# Fitting a minibinder to cytochrome c6

The surface this binder covers on cytochrome c6, from the red alga Pyropia yezoensis, is part helix and part loop. An alanine-rich helical stretch offers small nonpolar side chains and exposed backbone. Beside it, one loop presents an isoleucine and a methionine, and another carries a proline, a phenylalanine and an arginine.

The target sequence: ADLDNGEKVFSANCAACHAGGNNAIMPDKTLKKDVLEANSMNTIDAITYQVQNGKNAMPAFGGRLVDEDIEDAANYVLSQSEKGW

The starting design, a helical minibinder of 86 residues: SEARIRLLRKLEKKYRDQAENTDDLDDRAFFESFRLASALQLLRAGKLPRSVFEADAKAAKEAVQKVRNAENLVEMLKIIEKRANQ

The two are predicted to dock like this:
């Protein structure tokens, strides 16, 4: 995975809601390691699925971002969650 | 942090510009909604006047009302409004 691209994709597309690993829309649904683990979102497959398809107030990015960019952003999210953002 | 605020200001402006430069109603609704999400974070940090937030909220609501299959965006805007008043 390209973490530099993942950071670029995250900053341009995700940070409006998720800056700093937070969640401006659903404050308890953060991207912190313990929260990702509690929600079974601590895998690349789970994150990419949700980014592609959306969920509740999170809209779908499938068709707006290519699969490679979504995967790189997911890897960036996991990498940052391990570091504590 | 100051870096986070600078990023959010850039995003608010970027999404505003993207919304103004598209003829696609689905894209405009998407961009206006993300503009508003950025504005919410600035508002809650004390870095955006409420009048500016309210103008952004009106624009986002109008854009989302013009599109079909926008359930995620409708829900997002509803939650943003609630959080702006907390």
């Amino acid at each position: 995975a390209d973490l530099d691209n993942g950071e670029k994709v995250f900053s341009a597309n995700c940070a409006a809601c998720h800056a700093g690993g937070n969640n401006a829309i659903m404050p308890d649904k953060t991207l912190k390691k313990d929260v990702l683990e509690a929600n079974s979102m601590n895998t690349i497959d789970a994150i990419t699925y949700q980014v592609q398809n959306g969920k509740n107030a999170m809209p779908a990015f499938g068709g707006r971002l290519v699969d490679e960019d979504i995967e790189d952003a997911a890897n960036y999210v996991l990498s940052q969650s391990e570091k504590g953002w | 942090s100051e870096a986070r605020i600078r990023l959010l200001r850039k995003l608010e402006k970027k999404y505003r510009d993207q919304a103004e430069n598209t003829d696609d109603l689905d894209d405009r609704a998407f961009f206006e909604s993300f503009r508003l999400a950025s504005a919410l974070q600035l508002l809650r940090a004390g870095k955006l006047p409420r009048s500016v937030f309210e103008a952004d909220a009106k624009a986002a609501k109008e854009a989302v009302q013009k599109v079909r299959n926008a359930e995620n965006l409708v829900e997002m805007l509803k939650i943003i409004e609630k959080r702006a008043n907390q």

All structures and binding outcomes here are computational predictions, not assay results. Each round makes one mutation in the current lead, the best design so far, and is compared with that lead.

## The edge of the proline loop

Round 1 makes Asn72Ser in the binder's fourth helix. The variant's affinity is estimated to be close to that of the starting design. Asn72 hydrogen-bonds to the backbone of target Asn56 and rests against Asn56, Met58 and Pro59. The smaller serine keeps only the hydrogen bond and the Pro59 contact, which may be the useful part of that arrangement.

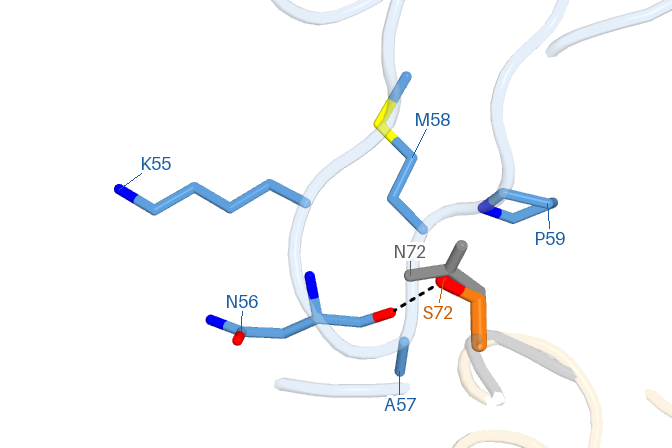
Asn72Ser beside target Asn56, Met58 and Pro59, with the old side chain in gray, the new one in orange and target residues in blue. Only one of the repeated predictions is pictured each time, with dashes for its possible hydrogen bonds; only those that persist from model to model count as bonds in the text.

## Along the alanine-rich stretch

Round 2 tries Leu11Phe in the binder's first helix. The modeled complex suggests that binding is essentially unchanged. Both side chains cover target Ala12, Ala15 and Ala16, so these methyl groups seem to accept either a branched or an aromatic partner.

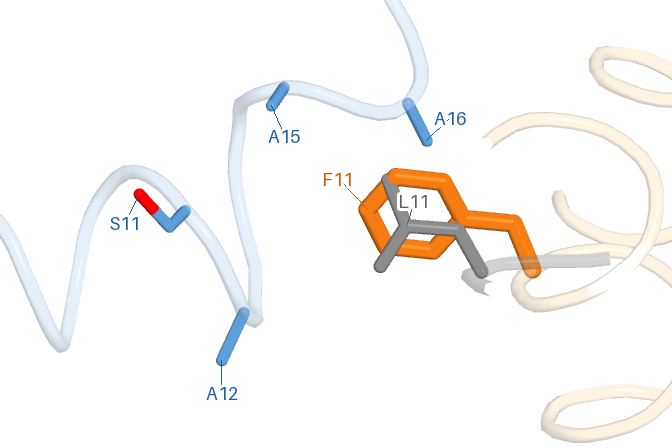
Leu11Phe against target Ala12, Ala15 and Ala16.

Round 3 reverses a charge on the same helix with Arg4Glu. The binder is expected to bind about equally well. Arginine leans on target Ala19, while glutamate only grazes Ala19 and Gly20. Neither target residue is charged, which may explain the indifference.

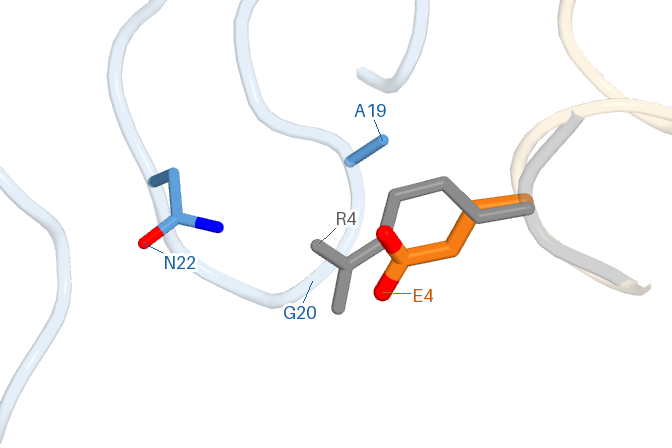
Arg4Glu near target Ala19 and Gly20.

Round 4 introduces Ser38Ala in the binder's second helix, and predicted affinity falls. Both residues merely brush target Ala16, so the local contacts do not explain the result. Elsewhere, binder Arg4, Leu11 and Ala37 each lose a contact with a target alanine, though the same losses came without a penalty in round 1.

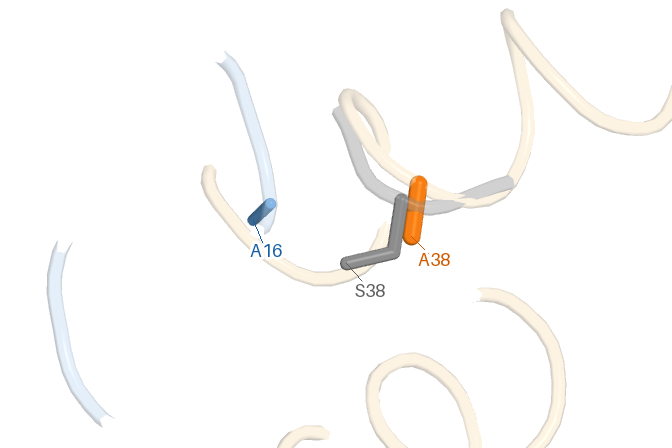
Ser38Ala near target Ala16.

## The fourth helix across the loops

Round 5 makes Leu73Met, and the computed interface is likely worse than the current lead's. Either side chain sits against target Pro59, but binder Phe30 loses its own contact with that proline. The longer, more flexible methionine may disturb the packing they share. The starting design remains the lead.

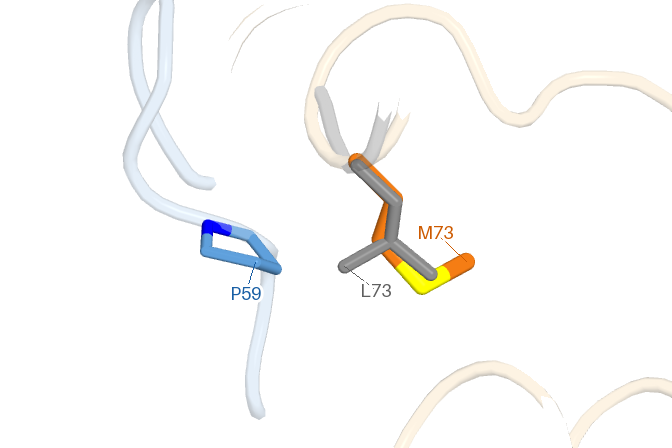
Leu73Met against target Pro59.

Round 6 tries Ile79His. This variant's affinity is estimated to be far higher than the current lead's. Isoleucine touches only target Ile25, whereas histidine reaches both Ile25 and Met26. Nearby, binder Glu75 gains a contact with target Asn56, and binder Met76 with target Ala57. A flat ring plausibly fits this loop better than a branched chain, although similar contacts appeared in round 2 without benefit. His79 is carried forward.

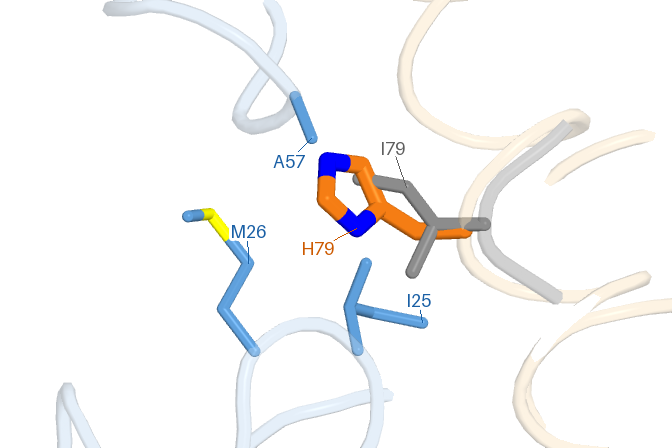
Ile79His beside target Ile25, Met26 and Ala57.

Round 7 makes Asn72Arg. The modeled complex suggests that it loosens binding. Arginine keeps the hydrogen bond to the target's Asn56 backbone and the Pro59 contact, trading Met58 for Gly54 and Lys55. Binder Leu11, Glu75 and Met76 each lose a contact, so accommodating the long side chain may cost something elsewhere.

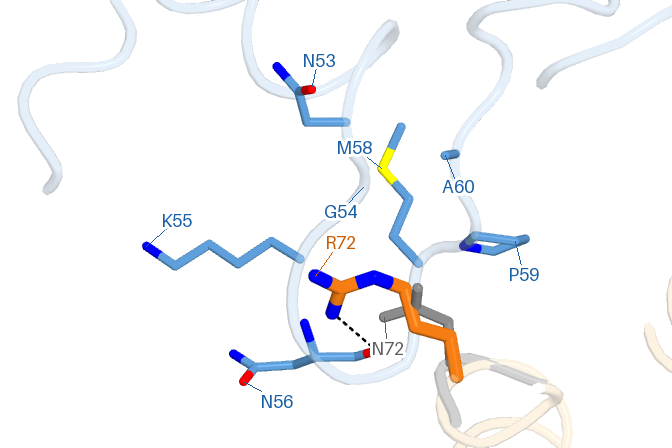
Asn72Arg among target Gly54, Lys55, Asn56, Met58 and Pro59.

Round 8 tests Glu75Ala, and the binder is expected to bind worse. Glutamate lies along target Asn56 and Ala57, while alanine reaches only Ala57. Neighboring binder Met76 also comes away from target Ile25 and Pro59. Glu75 forms no salt bridge with the target, so its value may lie in its length and its support of that neighbor.

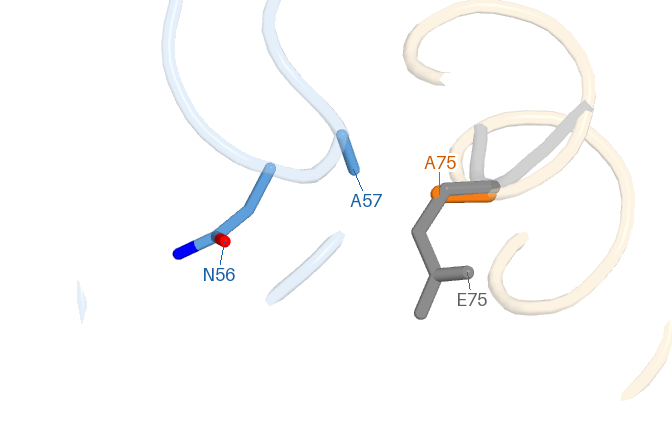
Glu75Ala beside target Asn56 and Ala57.

## Around the isoleucine loop

Round 9 introduces Gln41Asn in the binder's second helix, and predicted affinity falls slightly. In the current lead, glutamine hydrogen-bonds to the backbone of target Ala15 and Ala16 and touches Ala24. Asparagine keeps only the Ala16 bond. It has the same amide on a chain one carbon shorter, which points to reach as the limitation.

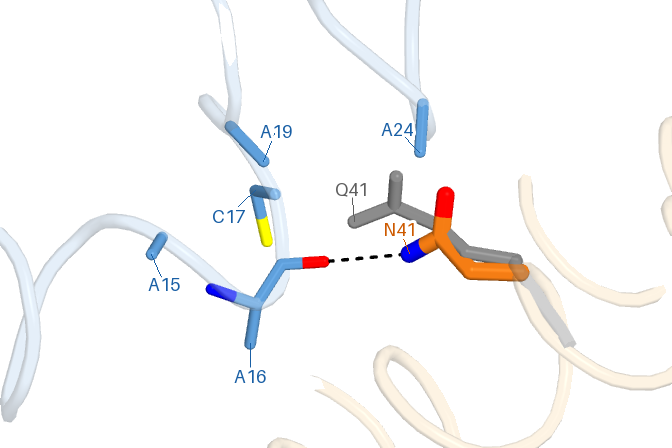
Gln41Asn near target Ala15, Ala16 and Ala24.

Round 10 makes Met76Val in the binder's fourth helix. The computed interface is likely far worse than the current lead's. Methionine spans both target loops, touching Ile25 on one and Ala57 and Pro59 on the other. Valine retains only Ala57, and binder Asn72 also loses its hold on target Met58 and Pro59. A short, branched side chain apparently cannot fill this space.

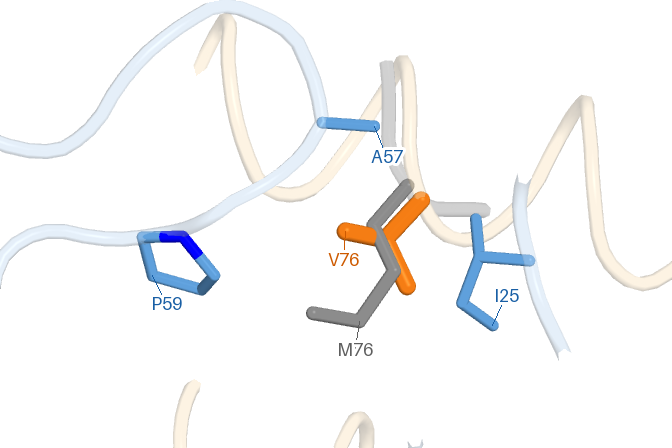
Met76Val among target Ile25, Ala57 and Pro59.

Round 11 tries His79Trp. Its affinity is estimated to be close to the current lead's. Tryptophan meets the same target residues as histidine, Ile25 and Met26. That supports the idea that a flat ring suits this spot, with no evident reward for a larger one. His79 stays.

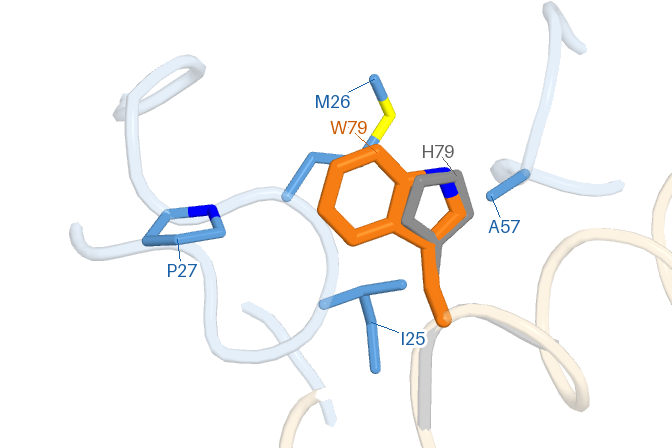
His79Trp beside target Ile25, Met26 and Pro27.

## Where the first two helices meet the target

Round 12 makes Arg4Met. The modeled complex suggests that it tightens binding slightly. Both side chains rest on target Ala19, and binder Leu11 loses its contact with target Ala16, so the contacts offer no clear explanation. A nonpolar side chain may simply suit alanine's methyl group a little better than arginine or glutamate does. Met4 joins His79 in the lead.

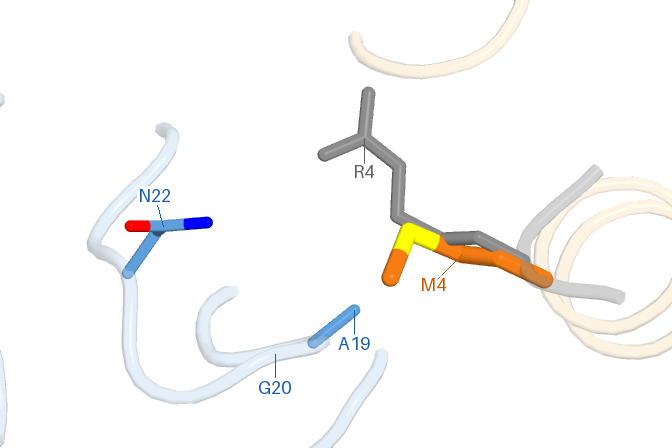
Arg4Met near target Ala19 and Gly20.

Round 13 tests Phe34Met in the binder's second helix, and the binder is expected to bind about as well as before. Phenylalanine contacts target Pro59 and Phe61, while methionine keeps only Phe61. Binder Leu7 and Leu11 pick up target Ser11 and Ala16, respectively, perhaps offsetting the loss. The lead keeps Phe34.

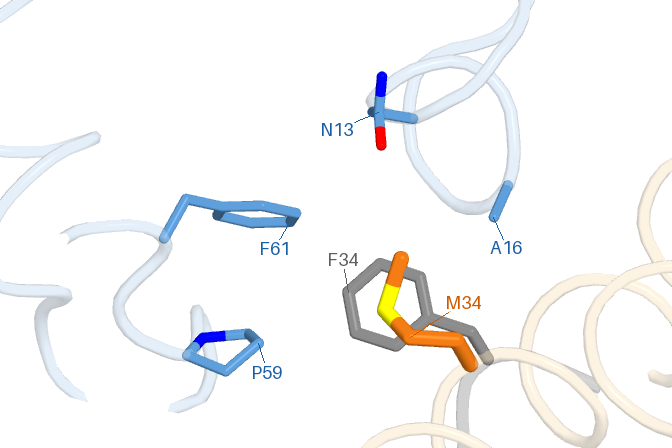
Phe34Met beside target Pro59 and Phe61.

Round 14 introduces Leu8Phe in the binder's first helix, and predicted affinity rises. Leucine scarcely reaches target Ala15, whereas the larger ring settles against Ala19, which binder Met4 also touches. Covering more of this nonpolar spot seems to outweigh several losses, including binder Gln41's hydrogen bond to target Ala15 and binder Met76's contact with target Ile25. Phe8 is carried forward.

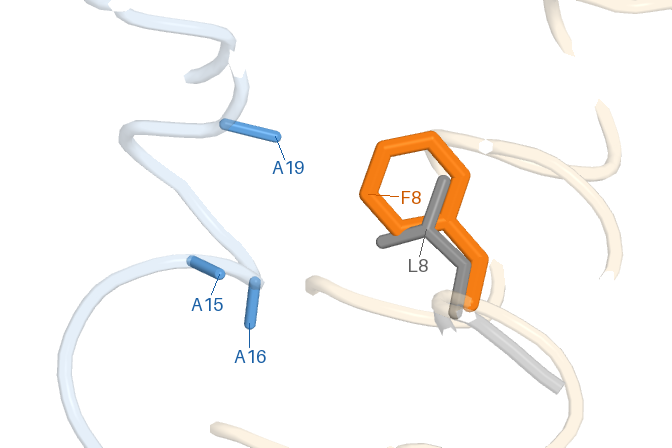
Leu8Phe near target Ala15, Ala16 and Ala19.

## The backbone of the proline loop

Round 15 makes Asn72Arg again, now alongside Met4, Phe8 and His79. The computed interface is likely on a par with the current lead's. As before, arginine keeps its hold on target Asn56 and Pro59 and exchanges Met58 for Gly54 and Lys55. This time no contacts disappear elsewhere, suggesting that its earlier cost depended on the surrounding design. Asn72 stays.

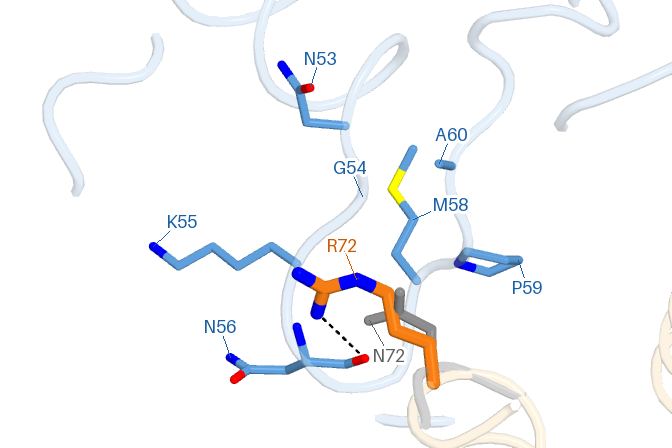
Asn72Arg beside target Gly54, Lys55, Asn56 and Pro59.

## The whole interface

The best design overall carries Arg4Met, Leu8Phe and Ile79His. It is predicted to bind far better than the starting design, and its interface is modeled with confidence.

Its sequence: SEAMIRLFRKLEKKYRDQAENTDDLDDRAFFESFRLASALQLLRAGKLPRSVFEADAKAAKEAVQKVRNAENLVEMLKHIEKRANQ

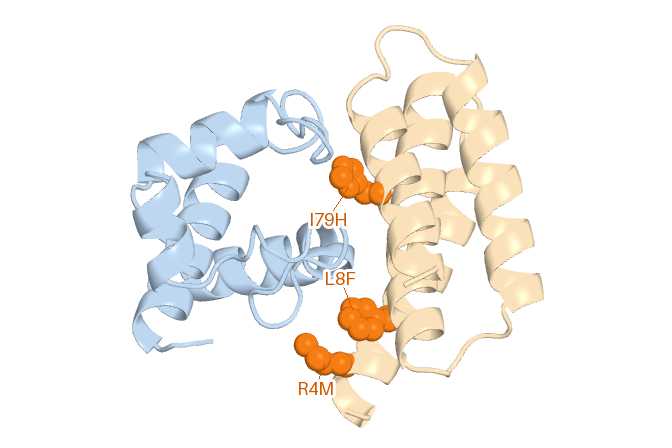
The final complex, with the target in pale blue, the binder in pale orange and the side chains of Met4, Phe8 and His79 as orange spheres.

The predictions favor a binder whose fourth helix fits closely across the target's loops. That means a flat ring, histidine or tryptophan, at binder position 79 against target Ile25 and Met26, and a long nonpolar side chain at 76 against target Ala57 and Pro59. Beside them, leucine is preferred to methionine at 73, and glutamate to alanine at 75.

Over the alanine-rich stretch, they favor nonpolar cover from binder positions 4, 8 and 11, with a glutamine at 41 long enough to bond to the target's backbone and still touch Ala24. Binder Lys14, Tyr15 and Arg83 supply further hydrogen bonds to the target's backbone, while binder Asp27 forms a salt bridge with target Arg64 and binder Phe30 lies against it, though none of these was varied.

Binder positions 11 and 34 each tolerate the nonpolar alternative tried. The predictions argue against shortening Met76 above all, and also against trimming Glu75 or Gln41, or replacing Ser38 with alanine. At position 72 they favor a small hydrogen-bonding residue, since arginine is at best neutral.